Changes to a minibinder against ClpS

The target was the ATP-dependent Clp protease adapter protein ClpS from Chloroflexota.

Target sequence: MSASDVWHETDTGRETGTDFDEAIEPRVKVFIHNDDVTPYDFVVIILQRFFGLNLLQAEHVTYIAHVSGRAYVTTLPKSEAEKRVGQAHFAAGLEGYPLTFTIEPE

Starting binder, 72 residues: SEEEIARLRQLPAEELAAVLVGMFLERNPAMDEASVRRLQAEFRRFMEENPEGFRAFADFMLERELERRARQ

Computed backbone of the complex, before any changes:
């Protein structure tokens, strides 16, 4: 990216144009990690409820995590990913499962 | 316990958040103090920014709790 890409900056005047939020909330990748405790059906439910995956997607992600140790879930703006991961961790902890999601830069 | 869950769903959001945090801490007693404060702050922000979303989230948690209790 060129160094002259101006992130938005409001000077004194009513500067405008392209200066609304073109500076971007970074997008991040969400990963789910395998563990030997969390039941598969619970994982599928969490993926659907908090990450919006449909059943086939959630089953696929769950299987990949099982066989590979972790799986890609989705890419979201950072603040949204943090909210959904926090909600998922709360749900898992309330039921006593060590289910873990992580966030990585795109 | 369906009756208890129905009563919990009727609580004001702040009280419902406190109930959920309490249930969580019961099952996660090793959680350090900084993490507890962070969780409380996240729920407060959630309720302020999206009260309807918080209510839906809480309803989901209570449904899971009811199902868990039914399975023993």
């Amino acid at each position: 990216m060129s160094a002259s890409d101006v992130w938005h900056e409001t000077d004194t005047g009513r500067e405008t144009g392209t200066d609304f939020d073109e500076a971007i909330e970074p997008r991040v990748k969400v990963f789910i990690h395998n563990d030997d405790v969390t039941p598969y059906d619970f994982v599928v439910i969490i993926l659907q409820r908090f990450f919006g995956l449909n059943l086939l997607q959630a089953e696929h992600v769950t299987y990949i995590a099982h066989v590979s140790g972790r799986a890609y879930v989705t890419t979201l703006p950072k603040s949204e990913a943090e909210k959904r991961v926090g909600q998922a961790h709360f749900a898992a902890g309330l039921e006593g499962y060590p289910l873990t999601f992580t966030i990585e830069p795109e | 316990s369906e009756e208890e869950i129905a009563r919990l769903r009727q609580l004001p959001a702040e009280e419902l958040a406190a109930v959920l945090v309490g249930m969580f801490l019961e099952r996660n007693p090793a959680m350090d103090e900084a993490s507890v404060r962070r969780l409380q702050a996240e729920f407060r922000r959630f309720m302020e920014e999206n009260p309807e979303g918080f209510r839906a989230f809480a309803d989901f948690m209570l449904e899971r709790e009811l199902e868990r209790r039914a399975r023993q």

All structures and binding outcomes described here were computed rather than measured.

1. The mutant carrying M23→I and F46→Y was set against the starting design, and its predicted binding was far inferior. M23, in the binder's second helix, had rested on target L94, and F46, in the third, on target Q87. The mutant could not be placed on the target with confidence. Either the branched isoleucine or the added hydroxyl may have fitted badly, but the two effects could not be separated.

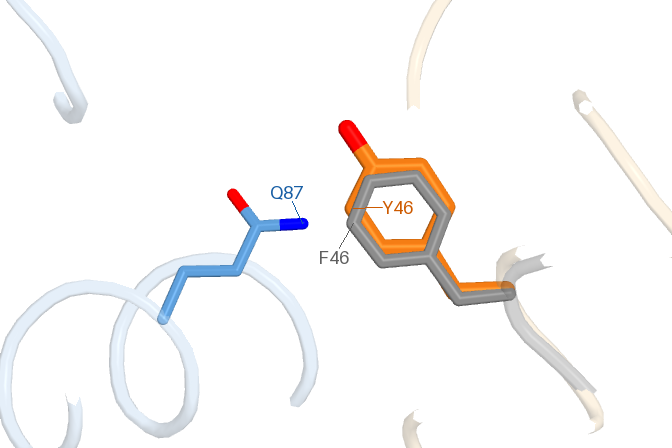
F46→Y beside target Q87, with the mutant laid onto the earlier pose; in the close-ups the old side chain is gray, the new one orange and target residues blue. Only one of the repeated predictions is pictured each time, with dashes for its possible hydrogen bonds; the text counts only contacts that most of the models share.

2. With F57→Y in place, the binder was expected to bind much worse than the current lead, still the starting design. F57, in the fourth helix, had lain against target F50, Q87 and F90, and no reliable pose emerged for the tyrosine. As the only addition was a hydroxyl, I suspect this largely nonpolar site lacked room or a hydrogen-bonding partner for it.

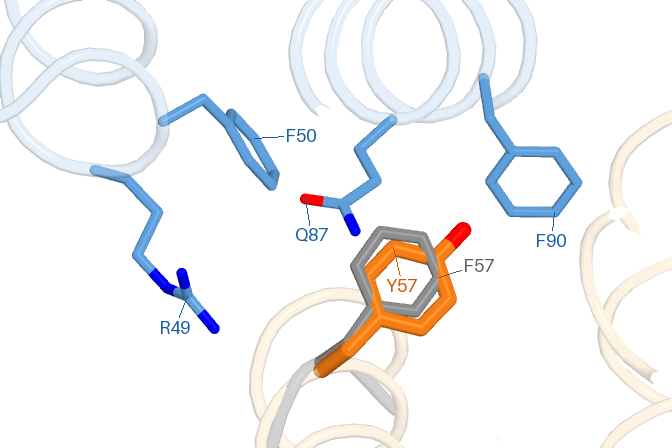
F57→Y near target R49, F50, Q87 and F90, with the mutant laid onto the earlier pose.

3. Under F24→Q and A56→L, predicted binding was severely impaired. F24, in the second helix, had covered target F90, G93 and L94, whereas A56, in the fourth, only grazed target R49. The mutant's position on the target was uncertain. Putting a polar amide on a hydrophobic patch could have been costly, as could the extra bulk at binder position 56.

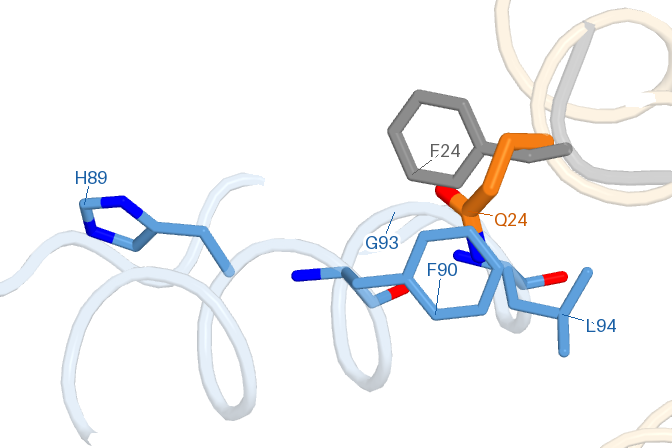
F24→Q near target H89, F90, G93 and L94, with the mutant laid onto the earlier pose.

4. Against the current lead, F60→V lost heavily on predicted binding. F60 had reached from the fourth helix to target I45, F50 and R49, and the valine mutant had no dependable pose. Valine is hydrophobic too, but much shorter, so it probably could not cover the surface that the ring had buried.

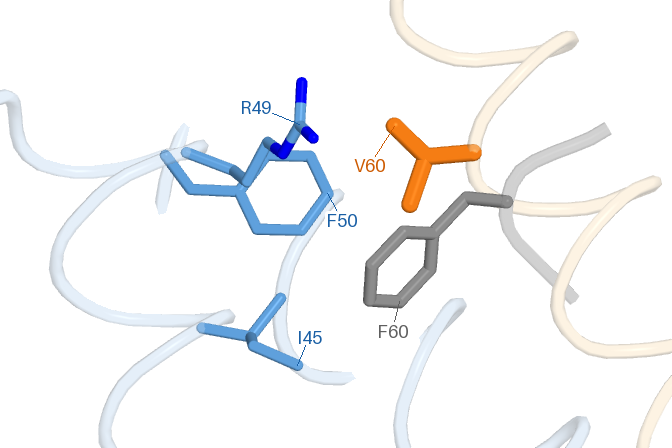
F60→V with target I45, R49 and F50.

5. For L39→R, the computed verdict was a large loss. L39, in the third helix, had sat on target F90; the arginine instead lay against target H89 and hydrogen-bonded to it. Binder F57 picked up target A91, and binder R68 formed a salt bridge with target E95. However, binder M61 came off F90 and binder R27 no longer leaned on target L94. The new polar contacts apparently did not make up for the lost nonpolar packing.

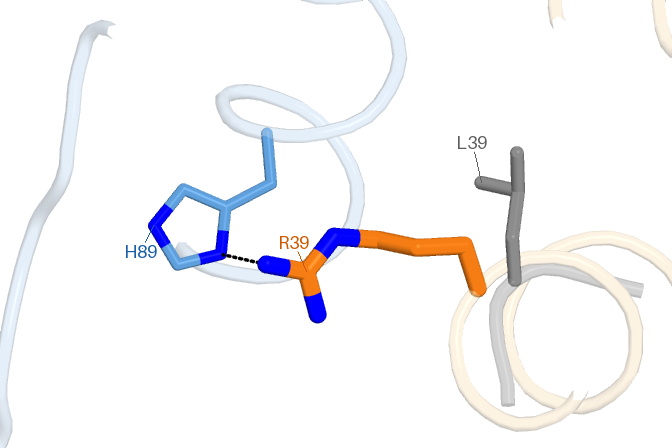
L39→R beside target H89, with the old binder laid onto the new pose.

6. Together, F24→L and F57→M rendered the binder far less potent in the prediction. Both original rings had touched target F90, with F24 also on target G93 and L94, and F57 on target F50 and Q87. No convincing complex was obtained. Both replacements were hydrophobic, so shape may have mattered, though neither could be blamed individually.

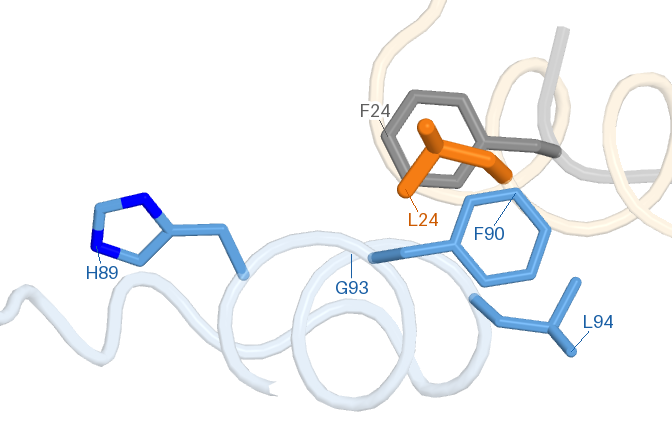
F24→L near target H89, F90, G93 and L94, with the mutant laid onto the earlier pose.

7. Compared with the current lead, the mutant with L39→V and F43→K was predicted to bind far more weakly. These positions lay a turn apart in the third helix, and both had pressed on target F90. The mutant had no well-defined pose. Shortening one side chain and putting a charge on the other plausibly stripped hydrophobic cover from that ring.

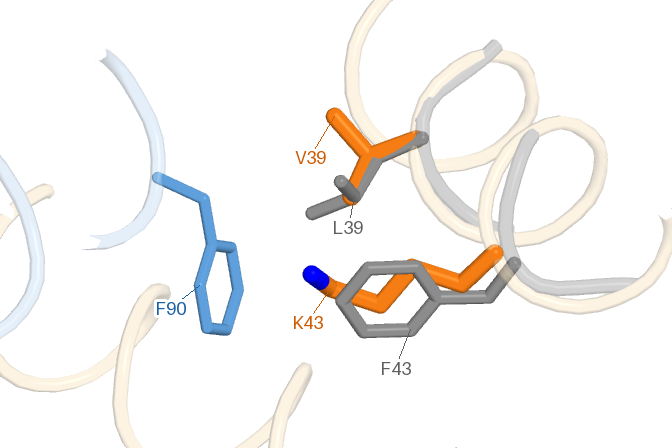
L39→V and F43→K beside target F90, with the mutant laid onto the earlier pose.

8. With F24→Q alone, the binder was expected to bind much worse. The ring that had spanned target F90, G93 and L94 became an amide, and again the binder could not be placed reliably. This change was therefore sufficient for a large predicted loss without A56→L, whose own effect remained unknown. Glutamine presumably offered too little nonpolar surface here.

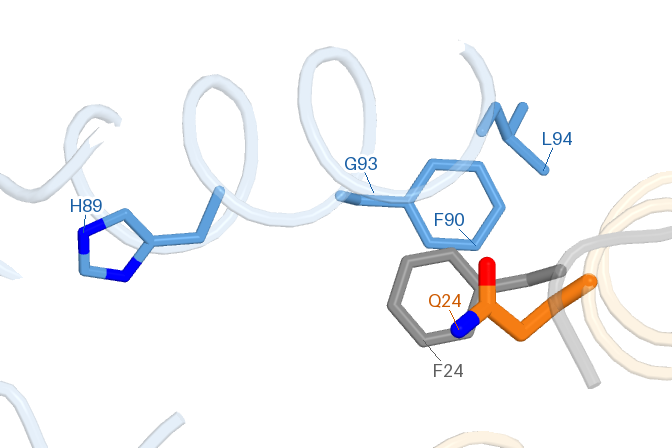
F24→Q with target H89, F90, G93 and L94.

9. Modelled binding under F46→L and F57→I was greatly impaired. I57 kept the ring's contacts with target F50, Q87 and F90, but L46 lost target Q87 and found no stable partner. The pose shifted, bringing binder F60 onto target A91 while binder L20 and F24 left F90 and binder M23 left target L94. The disengaged position 46 was a possible cause, although the changes were not tested separately.

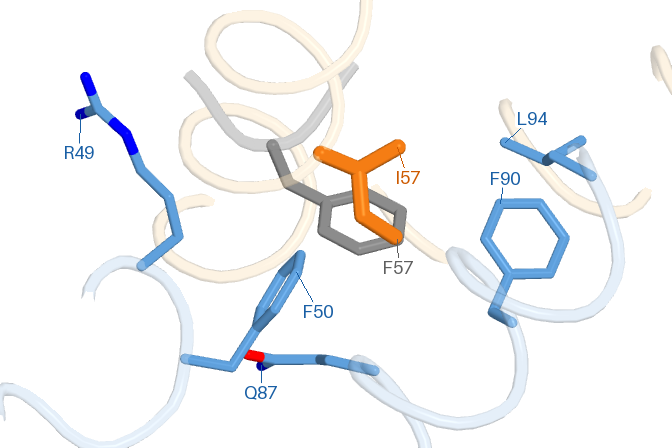
F57→I with target R49, F50, Q87, F90 and L94.

10. Against the current lead, N50→D with F57→V won on predicted binding. N50, in the loop between the third and fourth helices, had made no lasting contact. D50 lay against target K83, a suitable neighbour for a negative charge, and hydrogen-bonded to target Q87. V57 kept target F50 and Q87 but exchanged F90 for A91. The binder shifted, so that its F43 gained target L94, its F46 gained F90 and its F60 gained target F42. The second helix gave up the same contacts as in the previous mutant, so their loss alone was not decisive. The smaller valine may have allowed a better seating and the aspartate may have secured it, but the credit belonged to the pair. This mutant became the lead.

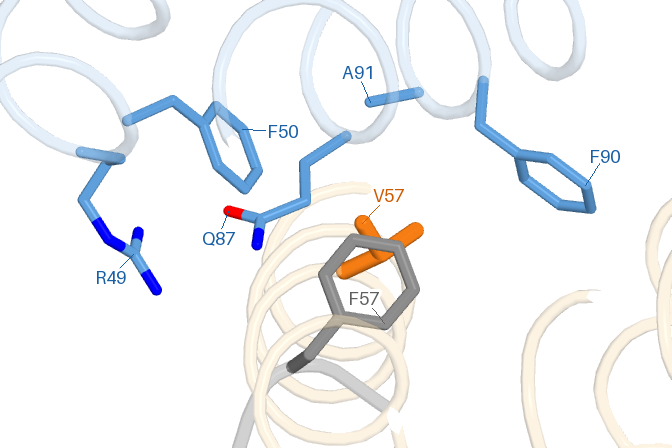
F57→V with target R49, F50, Q87, F90 and A91.

11. On this background, F24→I was computed to be a large loss. F24 now touched only target L94, and isoleucine did the same. Binder V57 gained target F90, but binder R27 lost its hydrogen bond to the L94 backbone, and binder M61 came away from target A91 and E95. The ring may have helped hold its neighbours in position in a way that a branched side chain could not.

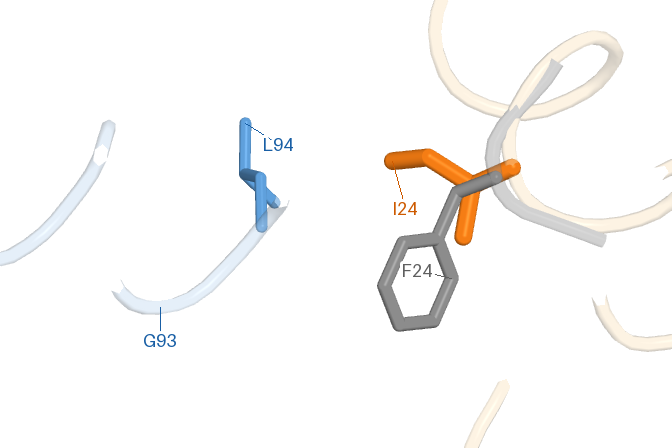
F24→I with target G93 and L94.

12. F60→R made the binder far less potent in the prediction. In the current lead, F60 nestled among target F42, I45, I46, R49, F50 and A91. The arginine mutant had no trustworthy pose. A positive charge was probably unwelcome in such a hydrophobic pocket, particularly with the target's R49 at its rim.

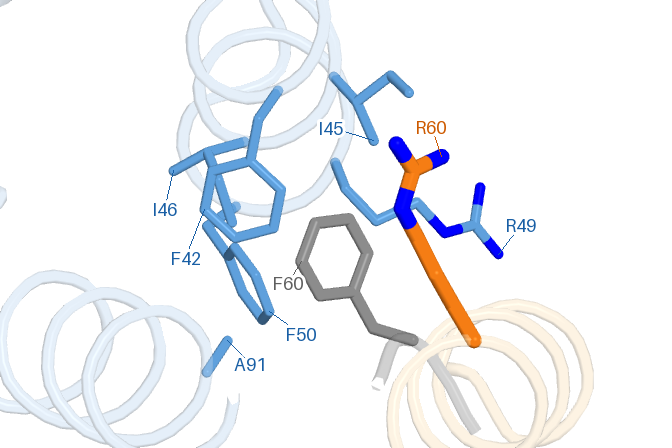
F60→R with target F42, I45, I46, R49, F50 and A91.

13. The R64→N mutant, set against the current lead, was far inferior in predicted binding. R64, in the fourth helix, had lain along target F42 and E95. Asparagine hydrogen-bonded to E95 but no longer touched F42, and binder F60 lost target R49. Arginine's long stem and positive tip seemed to suit an aromatic ring beside an acid better than a short, neutral amide did.

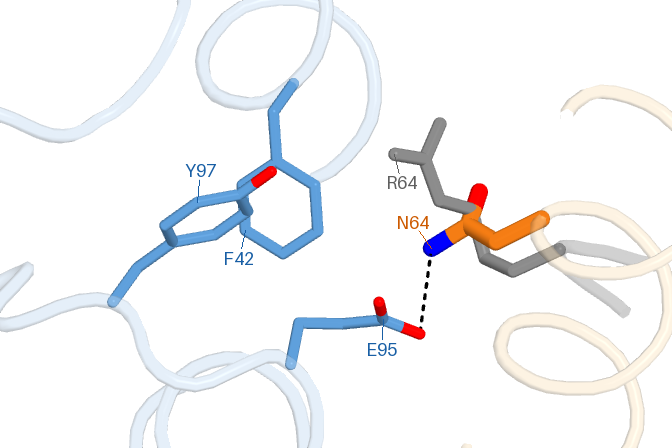
R64→N with target F42, E95 and Y97.

14. With F60→I in place, the binder was expected to bind much worse. Isoleucine retained target F42 and I45 but lost I46, R49, F50 and A91, and the pose moved. Binder L39 gained target F90, binder F46 gained target F50, and binder R64 paired with target D41. Meanwhile binder D50 and V57 lost their hydrogen bond and packing, respectively, with target Q87, and the salt bridge from binder E63 to target R49 broke. As with valine, hydrophobicity without the ring's size seemed insufficient.

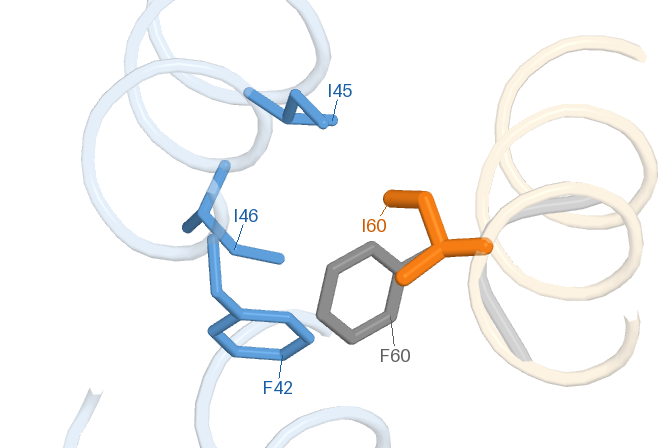
F60→I with target F42, I45 and I46, with the old binder laid onto the new pose.

15. Predicted binding under E42→R was improved. E42, in the third helix, had only brushed target F90, whereas arginine settled against it. An arginine can lay its stem or its flat, positive head on an aromatic ring, which probably suited F90 better than a carboxylate did. The change was carried forward with N50→D and F57→V as the new lead.

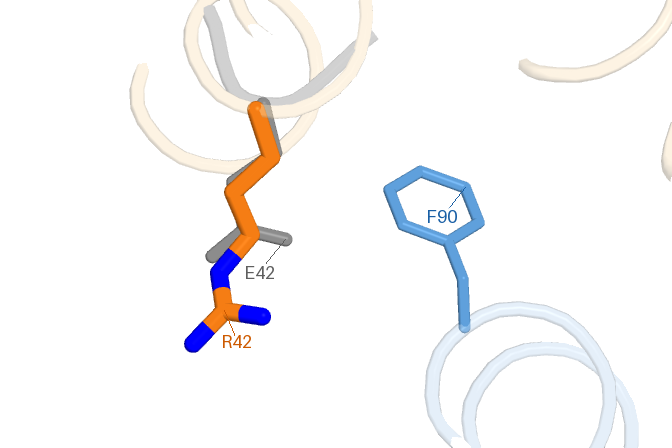
E42→R beside target F90.

16. Against the current lead, M61→W lost on predicted binding, though less heavily than the earlier losing mutants. M61, in the fourth helix, had fitted against target A91, L94 and E95. Tryptophan kept L94 and E95 and added a hydrogen bond to the latter, but gave up A91. Binder R27 also lost its hydrogen bond to the L94 backbone. The rigid indole may have been too bulky for a space that flexible methionine could follow.

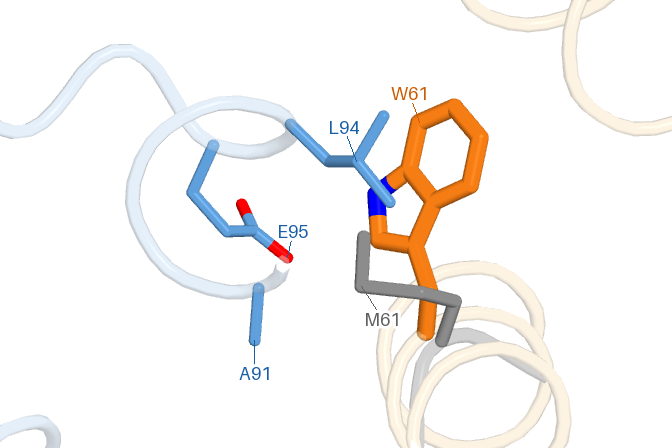
M61→W with target A91, L94 and E95.

17. For F60→V with R64→M, the computed verdict was a large loss. Valine still touched target F42, I45, R49 and F50, but not I46 or A91. Methionine preserved the packing of R64 on target F42 and E95 but could not form its salt bridge with E95. Binder A56 and V57 gained target F50 and F90, respectively, while binder D50 left target K83. An underfilled pocket and the missing charge could each have contributed.

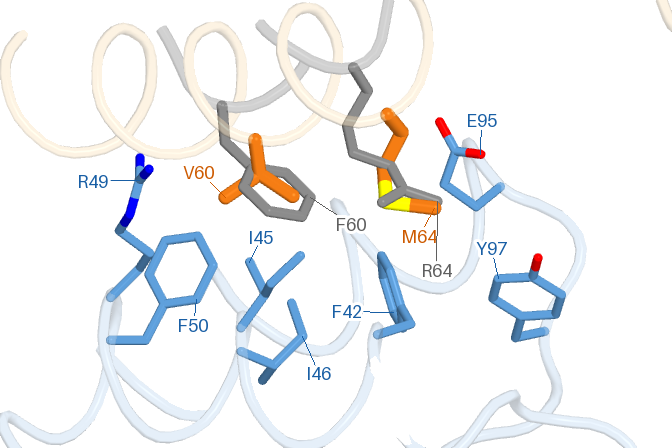
F60→V and R64→M with target F42, I45, I46, R49, F50, E95 and Y97.

The best design overall was mutant 15, carrying E42→R, N50→D and F57→V. It was predicted to bind better than the starting design, and its interface was modelled with confidence.

Final sequence: SEEEIARLRQLPAEELAAVLVGMFLERNPAMDEASVRRLQARFRRFMEEDPEGFRAVADFMLERELERRARQ

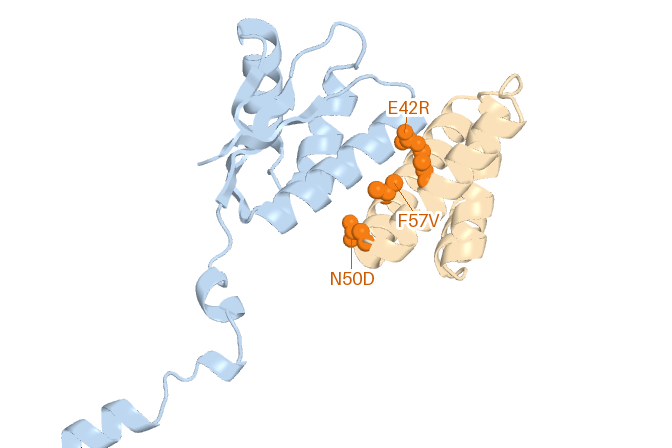
The final complex, with the target pale blue, the binder pale orange and the side chains that differ from the start as orange spheres.

What the predictions favored was a closely fitted hydrophobic centre with complementary charges around it. The binder's fourth helix carried much of this. Position 60 wanted phenylalanine in the pocket formed by target F42, I45, I46, R49, F50 and A91; smaller or charged replacements all fared badly. Methionine at 61 was preferred to tryptophan against target A91, L94 and E95, and valine served at 57 when accompanied by aspartate at 50, near target K83 and Q87.

Around target F90 and L94, the predictions favored keeping binder F24, F43 and F46, although only F24 was changed on its own. Arginine helped at binder position 42, beside F90, but hurt at 39, where it replaced a leucine. At the edges, binder position 64 did best with a long, positive side chain reaching target F42 and E95. The final model also had salt bridges from binder E63 to target R49 and from binder R68 to E95, and a hydrogen bond from binder R27 to the L94 backbone, though those residues were never varied.

The changes to avoid were polar groups at binder positions 24, 57 and 60, smaller aliphatic side chains in place of F24 or F60, and new hydrogen bonds bought at the expense of existing packing.